# Swapping side chains on a minibinder for a YceI-like protein

The target is a lipid/polyisoprenoid-binding YceI-like domain-containing protein.

Target sequence: MQLSTTLSRIVIGAALAAGAQAALAQQQLVPAQSEVQFTARQMGVPLEGQFKKFSAQVAFDPAKLATSKIAFTVDTGSATLGSRETDAELPKPAWFNVPKFPQAQFVSSSIKALGGGKFEVAGALTIKGNSQNVVVPVTLTQNGTTTTATGALPIKRLAFKIGENEWADTSMVADDVQVKFKLALTGIGKL

Starting binder sequence: SFNILEGYAEVKKVFKKEGLSDKELMKILKQLAKKYPNAELEEFAKKVEEAKKSGTYKEMLKR

The two are predicted to dock like this:
């Protein structure tokens, strides 16, 4: 009698635990299908770059936005403008100061659905130890098991102290920087 | 056109022995980049060398 009752309770508990673990393990960024780009302007001319290394922690339920959470992390040392000379400058104190601030992070605080797969993700963006509250417009599209999140976010680089001292001259490099992203995700439920 | 950080690297290289401060190097970079906004890096590097050889960079430092 005792063994049969214990076995039934263990089976029920194992099924619930397995279900919870399976749900959490299914939401992942696919870095090889993702990109994070930025565009600054030098004297009106586009200066285009990217971050080559990034990760995400995604707990997103389209039916339960109030409990959904997104944390996105970028390796600041992975920033490139496409040349060795440029990439040697970006880690320095005037730019990203990578030895002190190896990561930039976005942590969501709320998510609002706008309809048609469009969302506004509010949160804190921290770069170089400087935090700003931002609202990130995001479009989700789904094809098979892949959800693609796309969007663009304008930032003010000097609010994050990116390009200090002589580089703070906005006539050389504009304060406005456009960040664009395409993030491939798996495990997102149907919208 | 050239990347402004590549241009800065060229100015630093060309003026390495002149003992210029970062502020002075940036003055040279800014004025040459404004004058040659559509140059590729190789053309810009030639303009930096010309500014050093001719001494015209000294006027750029006064601005």
């Amino acid at each position: 009698m005792q063994l049969s009752t214990t076995l039934s309770r263990i089976v029920i508990g194992a099924a619930l635990a397995a279900g919870a673990q399976a749900a959490l393990a299914q939401q992942q960024l696919v870095p090889a299908q993702s990109e994070v780009q930025f565009t600054a302007r030098q004297m009106g001319v586009p200066l285009e770059g990217q971050f080559k290394k990034f990760s995400a922690q995604v707990a997103f339920d389209p039916a339960k936005l109030a409990t959904s959470k997104i944390a996105f992390t970028v390796d600041t040392g992975s920033a490139t403008l496409g040349s060795r000379e440029t990439d040697a400058e970006l880690p320095k104190p005037a730019w990203f100061n990578v030895p002190k601030f190896p990561q930039a992070q976005f942590v969501s605080s709320s998510i609002k659905a706008l309809g048609g797969g469009k969302f506004e993700v509010a949160g804190a963006l921290t770069i170089k130890g400087n935090s700003q509250n931002v609202v990130v417009p995001v479009t989700l599209t789904q094809n098979g098991t892949t959800t693609t999140a796309t969007g663009a976010l304008p930032i003010k680089r000097l609010a994050f102290k990116i390009g200090e001292n002589e580089w703070a001259d906005t006539s050389m490099v504009a304060d406005d920087v456009q960040v664009k992203f395409k993030l491939a995700l798996t495990g997102i439920g149907k919208l | 056109s050239f990347n402004i950080l590549e241009g800065y690297a060229e100015v630093k290289k060309v003026f390495k022995k002149e003992g210029l401060s970062d502020k002075e190097l940036m003055k040279i970079l800014k004025q040459l980049a404004k004058k040659y906004p559509n140059a590729e890096l190789e053309e810009f590097a030639k303009k930096v060398e010309e500014a050093k050889k001719s001494g015209t960079y000294k006027e750029m430092l006064k601005r």

Every structure and binding outcome here is a computed prediction, and none has been measured in an experiment.

## 1. Phe2Val

Problem: Does Phe2Val help or harm binding?

Solution: Neither, really, in the prediction. This binder loop residue hydrogen-bonds to the target's Gln42 through its backbone, and valine keeps that bond, which suggests the aromatic ring is dispensable. The starting design remains the parent, the design on which the next variant is built.

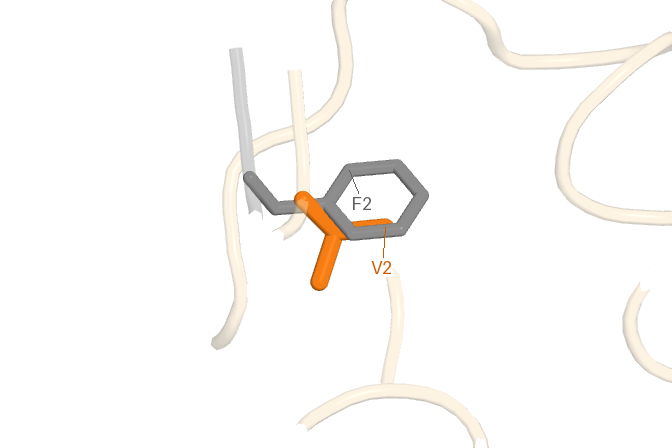
Phe2Val with the old side chain in gray and the new one in orange; target residues, blue in close-ups, are too distant to be drawn here. Here and below, any dashes link polar atoms that lie close in one sampled model; the discussion ignores those that don't recur across predictions.

## 2. Asn3Thr + Arg63Gln

Problem: Would Asn3Thr + Arg63Gln hurt the binder's grip on the target?

Solution: No, it is predicted to improve it. In the binder's opening loop, Thr3 keeps asparagine's contact with target Leu47 and its hydrogen bond to target Thr86, and now also nestles against Thr86. Threonine offers a methyl group beside its hydroxyl, a plausible match for this partly nonpolar spot.

Binder position 63 has no lasting target contact before or after, so Thr3 is the likelier contributor, though neither swap is tested alone. Both carry forward.

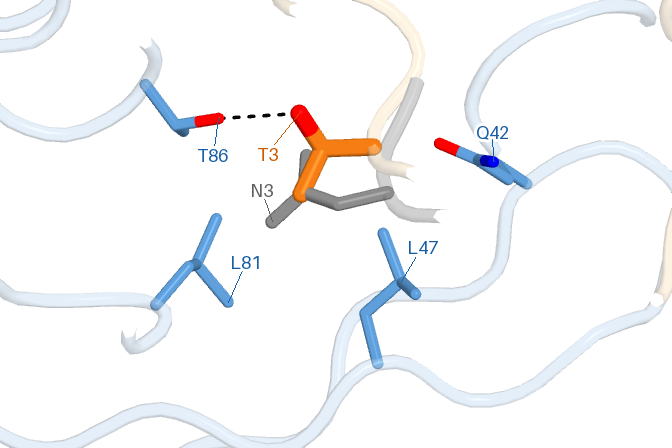
Asn3Thr among target residues Gln42, Leu47, Leu81 and Thr86.

## 3. Tyr8Asn

Problem: How does Tyr8Asn affect the binder's recognition of the target?

Solution: Predicted recognition suffers badly. Tyr8, in the binder's first helix, rests against target Trp167. With asparagine there, the binder adopts a different pose, and the new side chain meets target Val45 and Leu47 instead. A small amide probably cannot replace the broad ring that helps orient the helix. The parent stays.

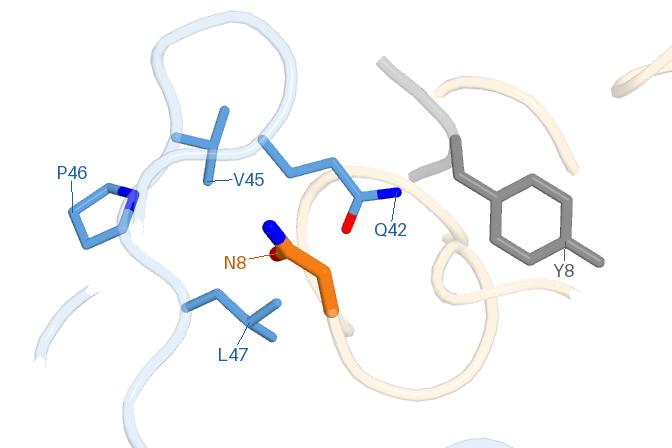
Tyr8Asn, with the old binder laid onto the variant's pose, near target Gln42, Val45, Pro46 and Leu47.

## 4. Thr3His + Lys30Arg

Problem: Would Thr3His + Lys30Arg make the binder better?

Solution: Probably not; it is predicted to be worse. Binder His3 still touches target Leu47 and reaches Leu81, hydrogen-bonding to its backbone, but gives up threonine's hold on Thr86.

In the binder's second helix, Arg30 keeps lysine's salt bridge to target Asp169 and contact with Met172, while trading a hydrogen bond to Ser171 for a salt bridge to Glu166. Binder Leu29 also parts from target Met172. Either swap could be responsible, and neither is kept.

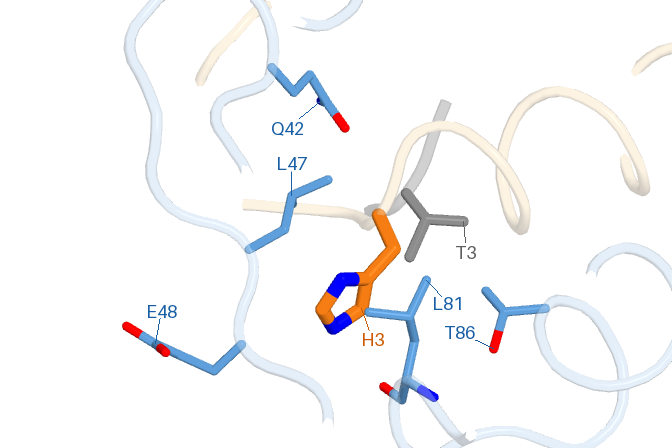
Thr3His beside target Gln42, Leu47, Glu48, Leu81 and Thr86.

## 5. Leu5Arg

Problem: Does binding get worse or better with Leu5Arg?

Solution: Far worse, according to the prediction. Leu5 projects from the binder's first helix toward target Thr86, Glu89, Trp95 and Trp167. The arginine variant cannot be placed reliably, so its contacts are unknown. A long, charged side chain probably fits poorly against the tryptophans, even with a glutamate nearby. The parent keeps leucine.

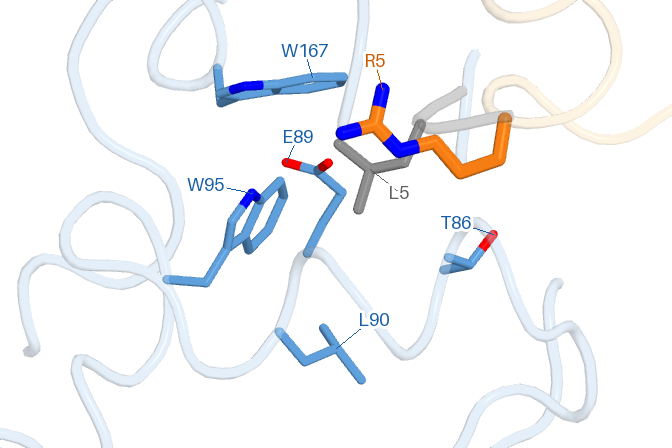
Leu5Arg with target Thr86, Glu89, Leu90, Trp95 and Trp167.

## 6. Thr3Phe + Ala9Lys

Problem: What consequence does Thr3Phe + Ala9Lys have for binding?

Solution: Modelled binding becomes much weaker. Binder Phe3 spreads across target Leu47, Leu81, Thr86 and Trp95, but lacks the hydroxyl to hydrogen-bond with Thr86. In the first helix, binder Ala9 sits against target Glu85, whereas Lys9 forms a salt bridge with Glu89.

The lost hydrogen bond, or extra bulk at either position, may outweigh these attractive-looking contacts. The effects cannot be separated, and both swaps are dropped.

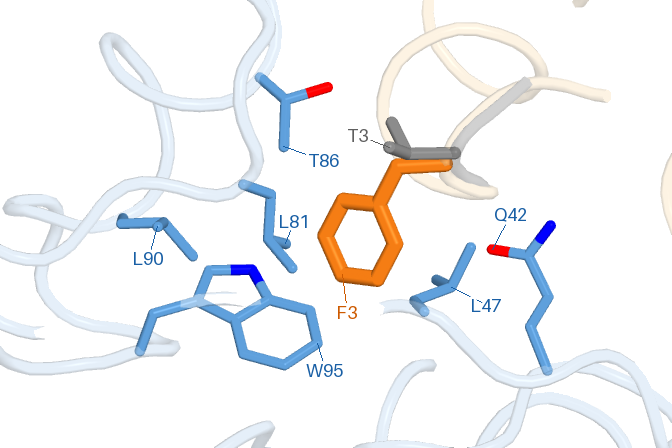
Thr3Phe among target Gln42, Leu47, Leu81, Thr86, Leu90 and Trp95.

## 7. Lys23Met

Problem: Does Lys23Met help or harm binding?

Solution: It helps, the prediction says. Lys23, in the binder's second helix, only grazes target Glu166 and forms no salt bridge despite the opposite charge. Methionine settles against that glutamate, perhaps along the nonpolar part of its side chain.

Elsewhere, binder Ile4 gains target Gln42 and Val173, and binder Leu5 gains target Leu90, while some other contacts lapse. The benefit may therefore extend beyond the swapped position. This variant becomes the parent.

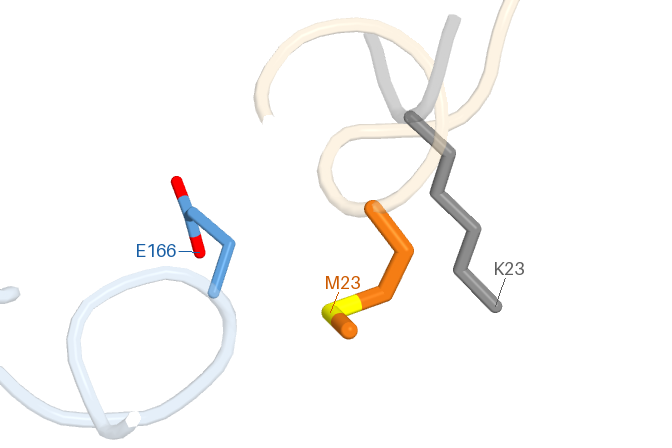
Lys23Met next to target Glu166.

## 8. Met26Asn

Problem: Would Met26Asn hurt the binder's grip?

Solution: Yes, it is expected to weaken binding sharply. Met26, in the binder's second helix, lies against target Glu166, Trp167 and Met172. The shorter, polar asparagine retains Glu166 and Met172 but loses Trp167. Methionine's flexible, sulfur-bearing chain suits an aromatic face, so that loss is a likely cause. The parent is unchanged.

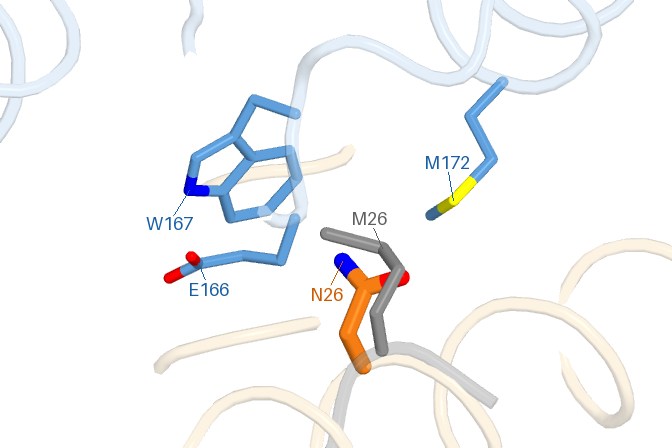
Met26Asn facing target Glu166, Trp167 and Met172.

## 9. Leu29Met

Problem: What does Leu29Met do to recognition of the target?

Solution: Computed recognition suffers. Leu29, also in the binder's second helix, presses against target Met172, which the replacement only skims. Binder Leu5 also loses target Leu90, and binder Glu6 loses a hydrogen bond to target Thr86. Both leucine and methionine are hydrophobic, so the branched shape may be what matters. Leucine stays.

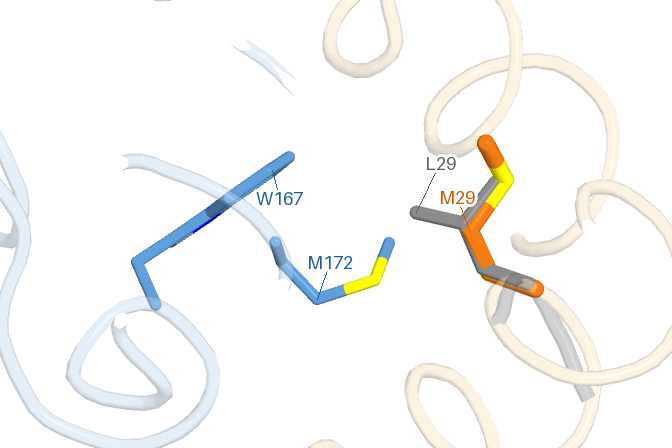
Leu29Met near target Trp167 and Met172.

## 10. Ile4Leu

Problem: Would Ile4Leu make the binder better?

Solution: Probably, yes; predicted binding improves. At the start of the binder's first helix, both residues make a backbone hydrogen bond to target Gln42 and touch Gln42, Trp167 and Met172. Leucine exchanges target Val173 for Met43. Moving the branch one carbon farther from the backbone may give a better fit, and leucine is generally more comfortable in a helix. Leu4 joins the parent.

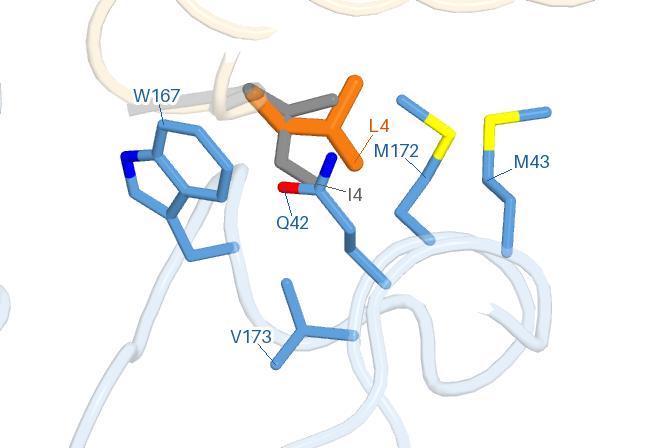
Ile4Leu surrounded by target Gln42, Met43, Trp167, Met172 and Val173.

## 11. Pro37Ile

Problem: Is binding worse or better with Pro37Ile?

Solution: Better, as modelled. Pro37, in the loop after the binder's second helix, makes no consistent contact with the target. Isoleucine reaches target Gln42, Met43 and Val45, although binder Leu4 lets go of Met43. Covering this largely nonpolar patch plausibly explains the gain, and the swap is carried forward.

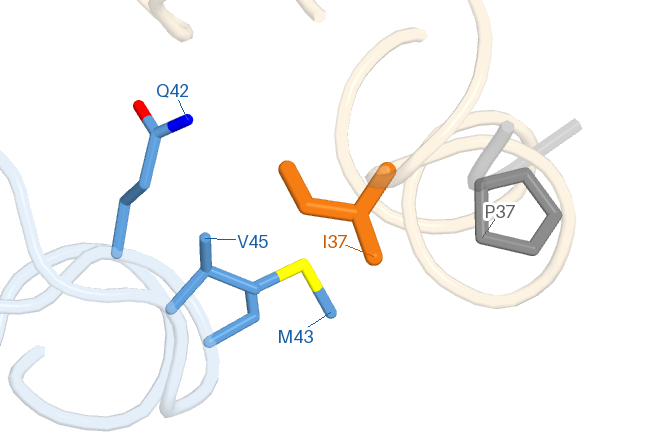
Pro37Ile alongside target Gln42, Met43 and Val45.

## 12. Asn38Phe

Problem: What does Asn38Phe mean for binding?

Solution: Predicted binding is essentially unchanged. Asn38, in the same binder loop, just brushes target Val45. Phenylalanine makes fuller contact, but binder Ile37 loses target Met43, so gain and loss may cancel. The parent retains asparagine.

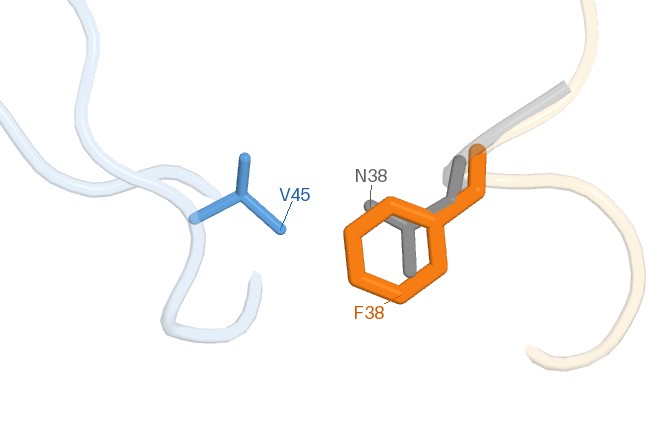
Asn38Phe beside target Val45.

## 13. Ala33Leu

Problem: Does Ala33Leu help or harm the binder?

Solution: It greatly harms predicted binding. Ala33, in the binder's second helix, is only just within reach of target Met43. Leucine engages that methionine, but binder Lys34 and Ile37 both lose it, and Ile37 loses target Gln42 too. The larger side chain appears to crowd out its neighbours, and the swap is set aside.

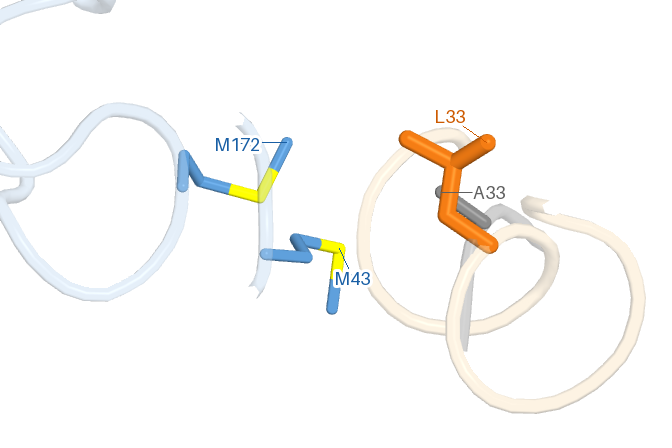
Ala33Leu with target Met43 and Met172.

## 14. Ala9Pro

Problem: Would Ala9Pro loosen the binder's grip?

Solution: Yes, computed binding is far weaker. Binder Ala9 has only a glancing contact with target Glu85, and the proline variant yields no trustworthy arrangement to compare. Proline lacks the backbone hydrogen needed for helical bonding, so it probably distorts the helix carrying binder Leu4, Leu5 and Tyr8. Alanine stays.

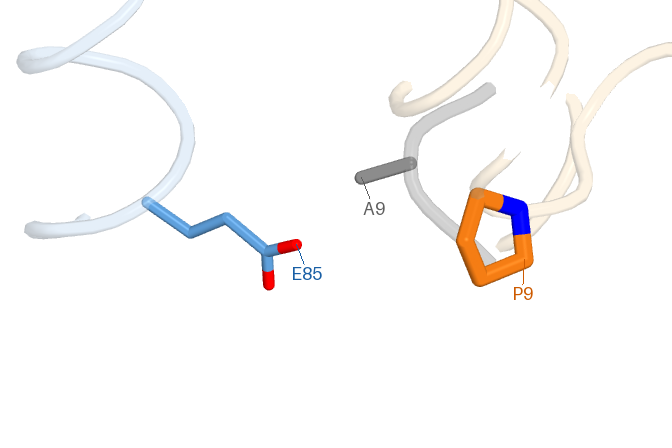
Ala9Pro, with the variant laid onto the parent's pose, near target Glu85.

## 15. Leu41His

Problem: How does Leu41His affect recognition of the target?

Solution: Predicted recognition looks essentially the same. From the binder's third helix, leucine and histidine alike scarcely reach target Glu85, which suggests the position is too peripheral for this swap to matter. Binder Ala33 gains contact with target Met43 without evident benefit. The parent stands.

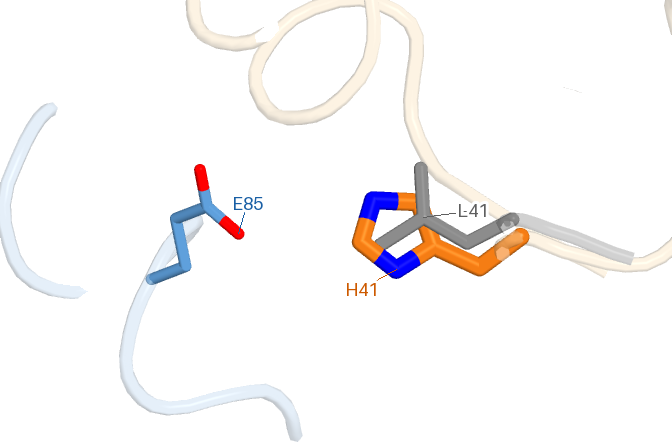
Leu41His near target Glu85.

## The resulting design

The best design overall is variant 11, carrying Asn3Thr + Ile4Leu + Lys23Met + Pro37Ile + Arg63Gln. It is predicted to bind far better than the start, and its interface is modelled with confidence.

Final binder sequence: SFTLLEGYAEVKKVFKKEGLSDMELMKILKQLAKKYINAELEEFAKKVEEAKKSGTYKEMLKQ

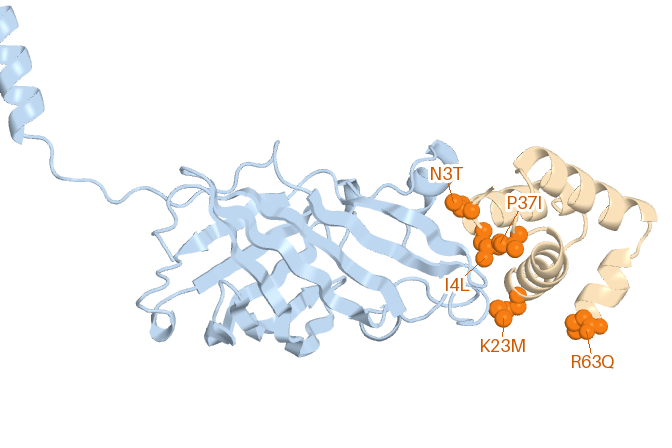
The whole final complex, with the target in pale blue, the binder in pale orange and side chains that differ from the start as orange spheres.

## What this target wants from a binder

The predictions favor a hydrophobic cluster around target Trp167, supplied by binder Leu4, Leu5, Tyr8 and Met26. The polar or charged replacements tried at positions 5, 8 and 26 are all very costly. Shape counts too: beside target Met172, leucine is preferred to isoleucine at binder position 4 and to methionine at 29.

Around that cluster, the predictions favor methionine at binder position 23, against target Glu166, and isoleucine at 37, against target Gln42, Met43 and Val45. The best design also hydrogen-bonds to target Gln42 through the backbone at binder positions 2 and 4. Binder Thr3 bonds to target Thr86, and binder Lys30 to target Asp169 and Ser171, though both positions are tested only in paired swaps.

The predictions argue against proline within the binder's first helix and against bulk at position 33, where alanine seems to leave its neighbours room. New contacts alone are a poor guide, because a side chain that gains one can cost the binder others.